A phenylalanine in a loop, followed shortly by three consecutive glutamates, marked the site on this target, an XRE family transcriptional regulator from Bacteroidales. The binder was a nanobody of 114 residues. All structures and binding effects described here were predicted by computation, and none was measured.

Target sequence: MTINERFGKIIRILYGGNKSAFASAIGVTPSVVDNITGKRQGNPSFEVIEKVSALAEVNIEWLITGKGEAFDFRSEEERRAQDIRRTSEVEIKLIEMLSTKDDTIRQQAEDIGRLKERINQLERRLEKTAGGANIEHTANAG

Starting nanobody: QVQLVESGGGLVQAEGSLRLSCLVSGDIFSISSLGWYRQAPGKQREFVARIIPSGNTYYADSVRGRFTISKDNSKKTLYLQMGSLQPEDTAVYYCRLGAGRDYWGQGTQVTVSS

Computed backbone of the complex, before any changes:
């Protein structure tokens, strides 16, 4: 489905086939709409696409790419409620991720502490062994 | 100026029927998305039914099979035929017209007694 055909679908579904009503709704002349949907199959300008984006019922991503749902008939209240839920879900997920990272850092710090203590213990054993052997030799030399 | 006026609400016994009407002033009736919403006390307003200019209809799961949305372009009137009514359907019912922005009626009370 070409972008020109998608404009046609907007007119058919949302405006009952009335090109003049669509042109008026987005603030363009009927000739602009005819250029896009008629024989010329002209490419809509960025300005025209921007004007269509003001229609809350049209999914602009679908208009541009052809993918996804074409229309959104939800009220402003429904859309706002969905946005609030999404934002809250993202915030909760971020808090969980931060908590998980905090736990990881704490565990790594504990591991480092255990390794440092083990190194210290091994170093003390080596010094004690070397010091003891040295004392033995010095004491008997004499 | 677009104005929407609902009527037909009232008190009805469970399993009963009601027909709501919404008279729309203005020339944009036939080219607009039209719908019914409802709001029970303490709850958010929720979608009930919608009819778009092509004639396609959509319903909330909770009312599918019991409610029918329709319109009469010549009378600029939107209808909601409500059947098999239950106490859970008790709410203020609002008519909505969507044409780039939302237009709402004042609402009509529907009360379903058990």
């Amino acid at each position: 489905m070409t972008i020109n055909e998608r404009f046609g679908k907007i007119i058919r579904i949302l405006y009952g086939g009335n090109k003049s009503a669509f042109a008026s709704a987005i603030g363009v002349t009927p000739s602009v709409v005819d250029n896009i949907t008629g024989k010329r199959q002209g490419n809509p300008s960025f300005e025209v696409i921007e004007k269509v984006s003001a229609l809350a019922e049209v999914n602009i991503e679908w208009l541009i790419t052809g993918k996804g749902e074409a229309f959104d008939f939800r009220s402003e209240e429904e859309r706002r409620a969905q946005d609030i839920r999404r934002t809250s879900e993202v915030e909760i997920k971020l808090i969980e991720m931060l908590s998980t990272k905090d736990d990881t850092i704490r565990q790594q710090a504990e591991d480092i502490g255990r390794l440092k203590e083990r190194i210290n213990q091994l170093e003390r054993r080596l010094e004690k062994t070397a010091g003891g052997a040295n004392i033995e030799h010095t004491a008997n030399a004499g | 100026q677009v104005q929407l006026v609902e009527s037909g609400g009232g008190l009805v016994q469970a399993e009963g029927s009601l027909r709501l009407s919404c008279l729309v002033s203005g020339d944009i009736f036939s080219i607009s998305s039209l719908g019914w919403y409802r709001q029970a006390p303490g709850k958010q307003r929720e979608f009930v039914a919608r009819i778009i200019p092509s004639g396609n209809t959509y319903y909330a799961d909770s009312v599918r099979g019991r409610f029918t949305i329709s319109k009469d372009n010549s009378k600029k009137t939107l209808y909601l035929q409500m059947g098999s009514l239950q106490p859970e359907d008790t709410a203020v019912y609002y008519c909505r017209l969507g044409a780039g922005r939302d237009y709402w009626g004042q609402g009509t009370q529907v009360t379903v007694s058990s």

Residues are numbered sequentially along each chain, not by an antibody scheme. At the start, the nanobody's R50 and I52 in CDR2 lay against that phenylalanine, F73, while P53 met target L14 and I31 in CDR1 met target Y15. Framework residues Y37, R45 and W104, with R96 and D102 in CDR3, engaged the target's stretch from S75 to E78.

The first round made the replacements P53Y/Y58M in CDR2 and G98R in CDR3, and the variant ranked worse. P53 had rested on target L14, whereas Y58 had only brushed target F73 and G98 target E57. All three changed greatly in shape, but the variant could not be placed reliably on the target, so the cause remained open.

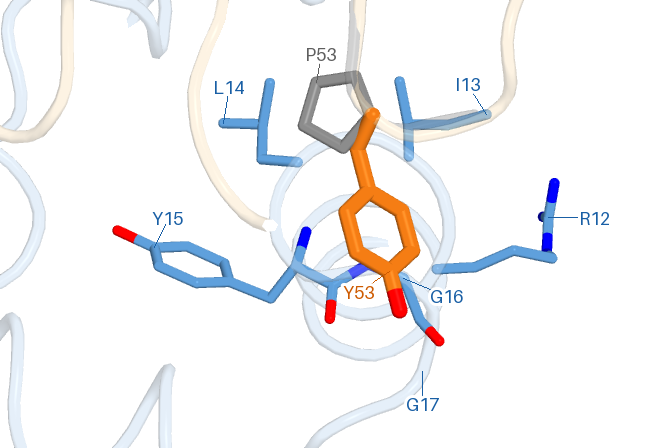
P53Y overlaid on the earlier pose near target L14 and Y15, with the old side chain gray, the new one orange and target residues blue. Dashes in these pictures mark polar contacts in a single prediction; the text goes by what most predictions agree on, which may be fewer bonds.

Round two tried S54I/G100P, and predicted affinity decreased. S54 had grazed target I13, and the backbone of G100 had hydrogen-bonded to target E57. Proline has no amide hydrogen to donate and stiffens a loop, which may have mattered, though no dependable model of the complex emerged.

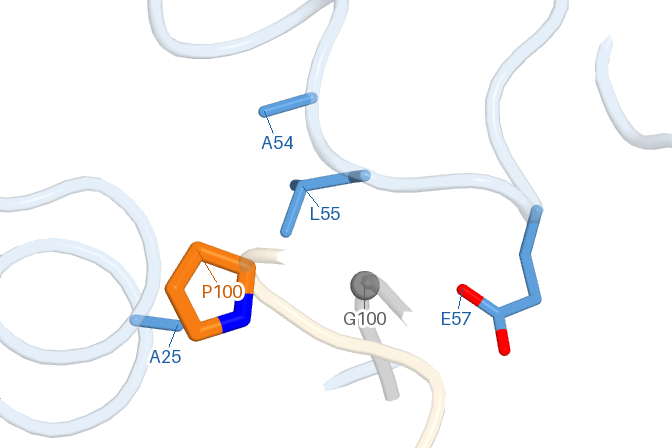
G100P near target A54, L55 and E57.

With Y58F/R101Y/D102S, round three was predicted to bind worse. Y58 and R101 had been peripheral, but D102 had lain against target S75 and E76 and hydrogen-bonded to the E76 backbone. Serine would remove a close approach of like charges, yet might not reach as aspartate did. The new contacts could not be established.

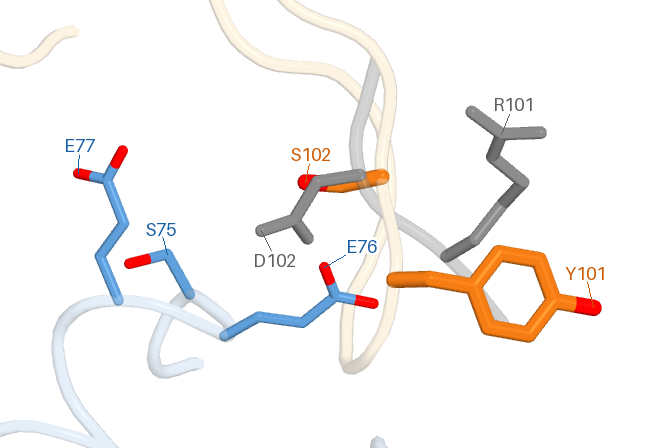
D102S and R101Y overlaid on the earlier pose beside target S75, E76 and E77.

In round four, I52L/A99G/D102S, computed binding went down. Besides shortening D102 again, it reshaped the side chain lying on target F73 and removed a methyl group near target E57. The binding geometry was uncertain, and the starting nanobody remained the best design so far.

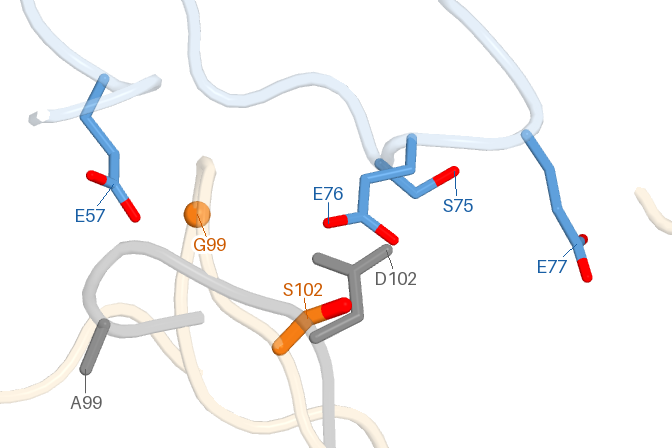
D102S and A99G overlaid on the earlier pose near target E57, S75 and E76.

Round five introduced S33T/A99K and ranked far better. S33 in CDR1 had scarcely reached target F73, whereas T33 hydrogen-bonded to target E57. A99 had hardly met E57, but the longer lysine lay against target A25 and hydrogen-bonded to its backbone. The nanobody's I31 moved from target Y15 to A21 and A25, and I52 gained target L14. Turning marginal positions into polar anchors probably helped, and both replacements were carried forward.

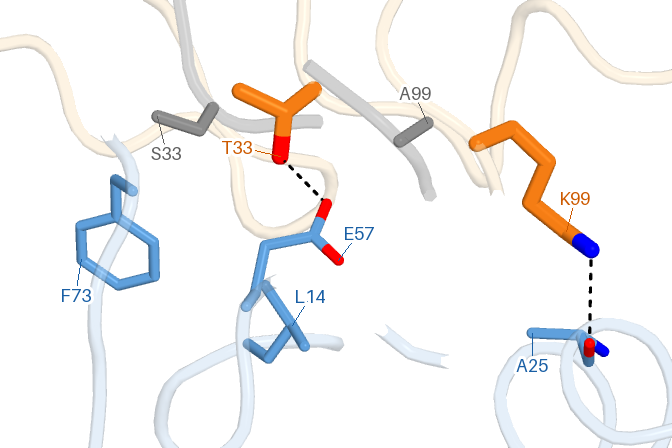
S33T and A99K with target L14, A25, E57 and F73.

In round six, G98T/K99L/G100R, predicted affinity increased greatly. T98 pressed against target E57, which glycine had only skimmed. L99 gave up the lysine's hold on target A25, settling on target L55 and forming a backbone hydrogen bond with the backbone of A56. R100, replacing a glycine with little contact, took over the bond to the A25 backbone and lay on target A54.

The nanobody also gained backbone hydrogen bonds from I31 to target Y15 and from D102 to target E76. It lost the salt bridge between R50 and target E78, and the contacts of P53 with target L14 and Y58 with target F73. The new CDR3 apparently outweighed these losses by covering a hydrophobic patch while still satisfying A25, and this became the best design so far.

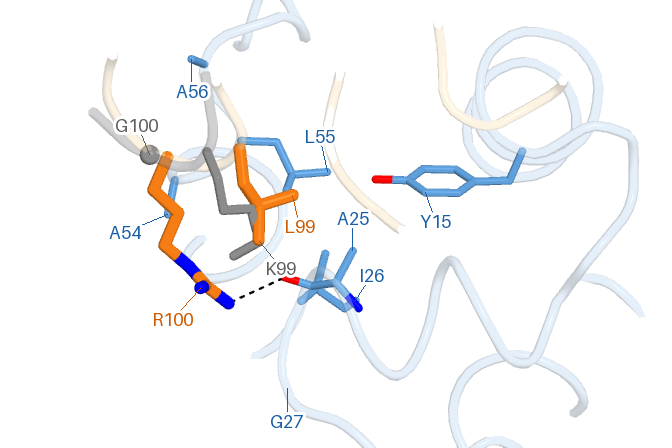
K99L and G100R with target A25, A54, L55 and A56.

Round seven, I31R/T98V/R100G, was predicted to bind far worse. It put a charge where I31 had covered target A21 and A25, removed the threonine hydroxyl near target E57, and deleted the side chain bonded to the A25 backbone. Any of these could have hurt, and the model offered no trustworthy placement.

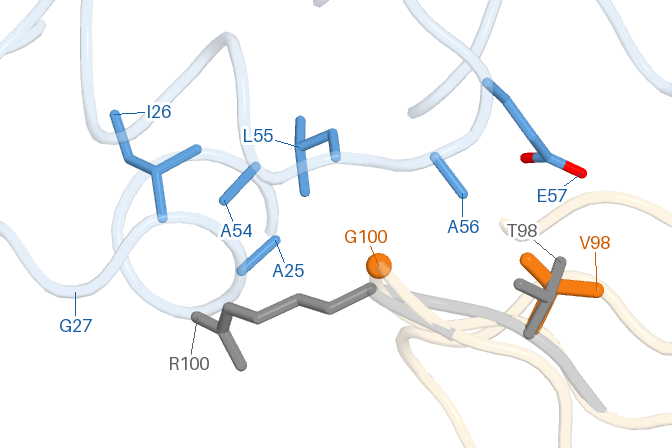
R100G and T98V overlaid on the earlier pose near target A25, A54 and E57.

Computed binding went down sharply with I52L/L99T/D102T in round eight. L52 kept target F73 but lost L14. T99 preserved the backbone bond to target A56 but no longer covered L55, as might be expected of a shorter, more polar side chain. T102 held none of the aspartate's contacts with target S75 and E76. The nanobody's Y37 and I31 also lost hydrogen bonds, and a new contact between R100 and target I26 did not compensate.

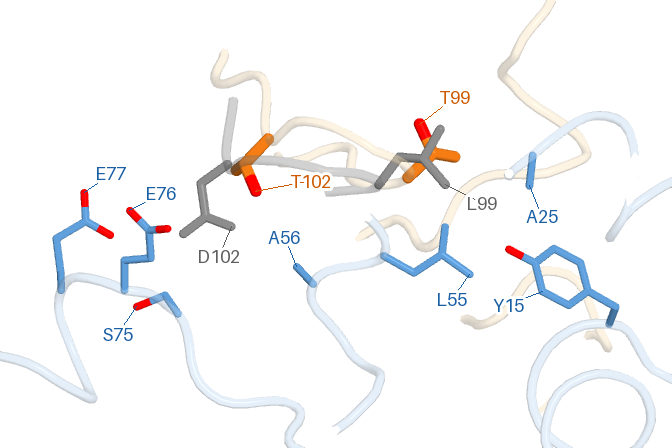
L99T and D102T with target L55, A56, S75 and E76.

Round nine combined R50I/R96D/T98V and ranked far worse. R50 had lain on target F73, R96 on S75 and T98 on E57. The new contacts were unresolved, but removing two positive charges and adding a negative one plausibly suited this acidic surface poorly.

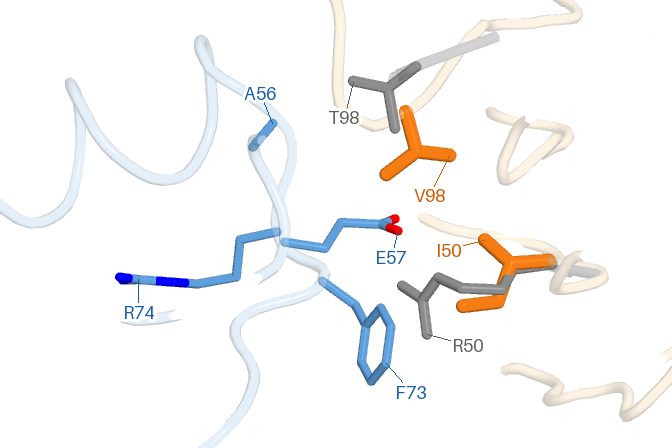
T98V and R50I overlaid on the earlier pose near target E57 and F73.

For R96I/T98S in round ten, predicted affinity decreased steeply. Isoleucine hardly reached target S75, and serine kept the hydroxyl but little of the contact with target E57, suggesting that both were too small. The nanobody's T33 no longer pressed on E57, I31 lost its bond to target Y15, and L99 drifted from target L55 to A25.

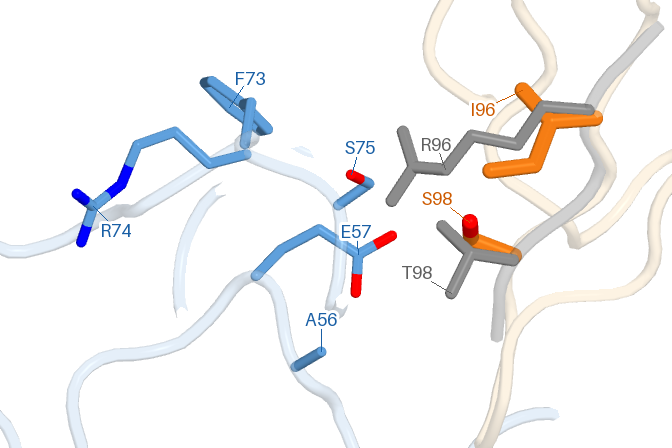
R96I and T98S with target E57, F73 and S75.

Round eleven brought T33M/R50Q/D102L, which ranked far worse. Methionine could not donate the hydrogen bond T33 had made to target E57, nor could a leucine side chain bond to the target's E76 backbone. Glutamine removed the charge beside target F73. With no settled arrangement of the complex, these explanations stayed tentative.

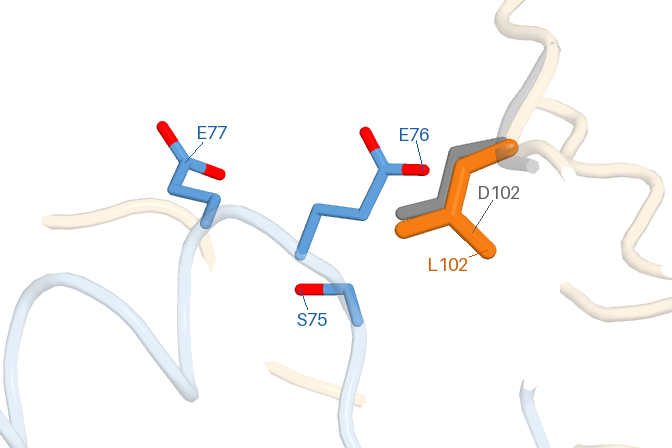
D102L overlaid on the earlier pose beside target S75, E76 and E77.

In round twelve, R50I/R101Y, computed binding went far down, and no reliable complex was obtained. R101 had only grazed target E76, while R50 had rested on target F73. Arginine can stack against an aromatic ring and attract nearby glutamates, so lost shape or lost charge might have been responsible.

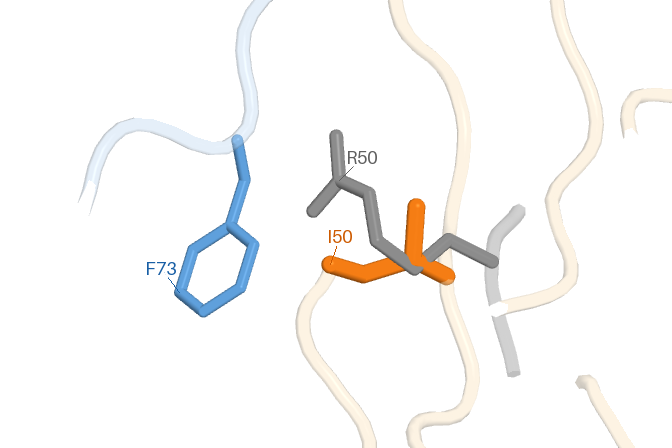
R50I beside target F73.

The replacements I31V/T33S/R101N of round thirteen were predicted to bind much worse. V31 retained the isoleucine's contacts. S33 still hydrogen-bonded to target E57 but no longer nestled against it, and N101 made no lasting contact. The nanobody shifted, gaining contacts with target L14, F73 and A25, while Y37 let go of target E78 and R96 of target S75. Modest local changes thus seemed to unsettle distant anchors.

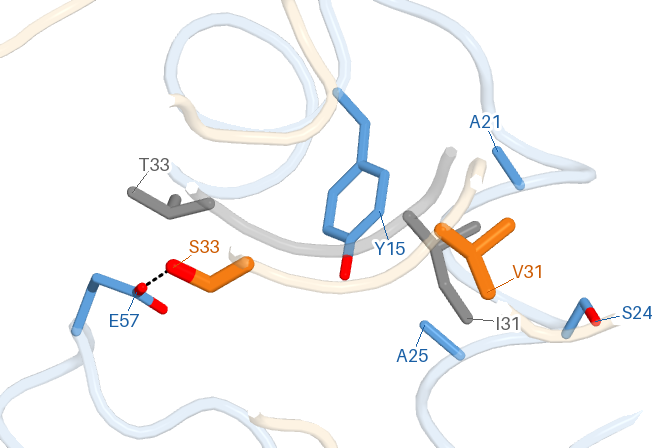
I31V and T33S with target Y15, A21, A25 and E57.

Round fourteen tested S54I/T98A, and predicted affinity decreased greatly. I54 spread over target L14, Y15 and G16 and kept the backbone bond to L14, but lost the serine's hydrogen bond to the target's I13 backbone. A98 fell away from target E57, and T33 loosened there too, as it had alongside S98. Although R96 gained a bond to the target's F73 backbone, I52 lost target L14 and Y37 lost target S75. Extra hydrophobic surface apparently could not repay these losses.

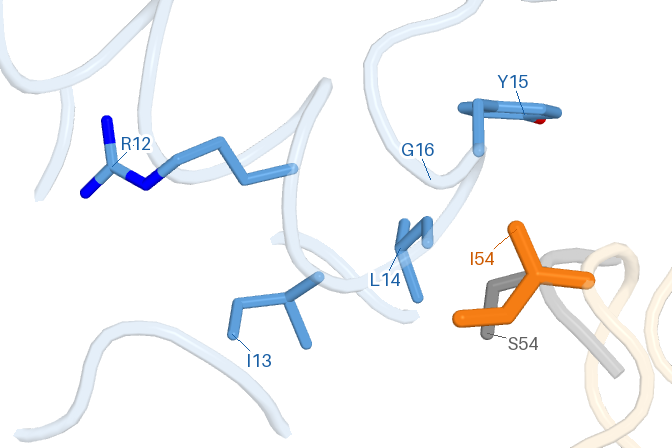
S54I with target I13, L14, Y15 and G16.

Round fifteen made L99F/D102T and ranked far worse. The ring may have been too bulky for the leucine's place on target L55, and threonine had earlier failed to hold target S75 and E76. No credible placement was available to distinguish the two.

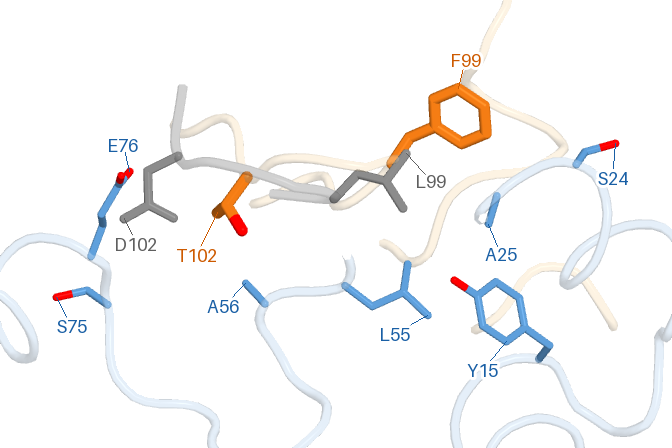
D102T and L99F with target L55, A56, S75 and E76.

The overall best was the design from round six, which carried S33T/G98T/A99L/G100R relative to the start. It ranked far better than the starting nanobody, and its interface was predicted with confidence.

Final nanobody: QVQLVESGGGLVQAEGSLRLSCLVSGDIFSISTLGWYRQAPGKQREFVARIIPSGNTYYADSVRGRFTISKDNSKKTLYLQMGSLQPEDTAVYYCRLTLRRDYWGQGTQVTVSS

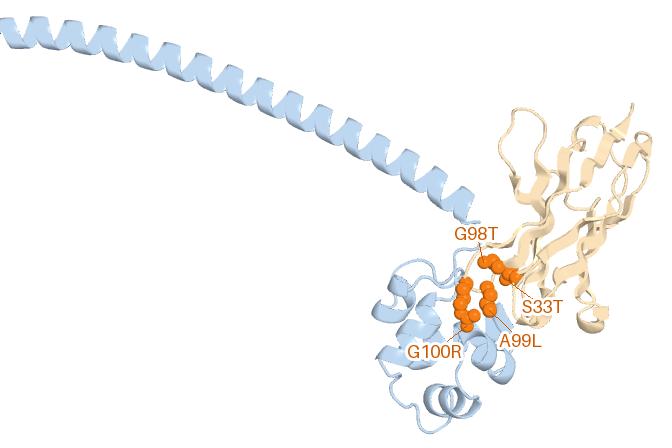
The final complex, with the target pale blue, the nanobody pale orange and side chains that differ from the start as orange spheres.

Because replacements always came in groups, preferences at single positions remain inferences. The predictions favored threonines at nanobody positions 33 and 98 against target E57, a leucine at 99 on target L55, and a long hydrogen-bond donor, R100, reaching the target's A25 backbone. They favored aliphatic side chains at 31, on target A21 and A25, and at 52, where isoleucine spanned target L14 and F73, along with a small hydroxyl at 54 for the target's I13 backbone.

Around target F73 to E78, the predictions favored keeping the nanobody's R50, R96 and D102, supported by the untested framework residues Y37, R45 and W104. Every variant lacking D102 ranked worse, despite that residue's proximity to target E76. The changes to avoid, on these predictions, were stripping arginines from this acidic face, shrinking the threonines at target E57, and trading hydrogen bonds to the target's backbone for hydrophobic bulk.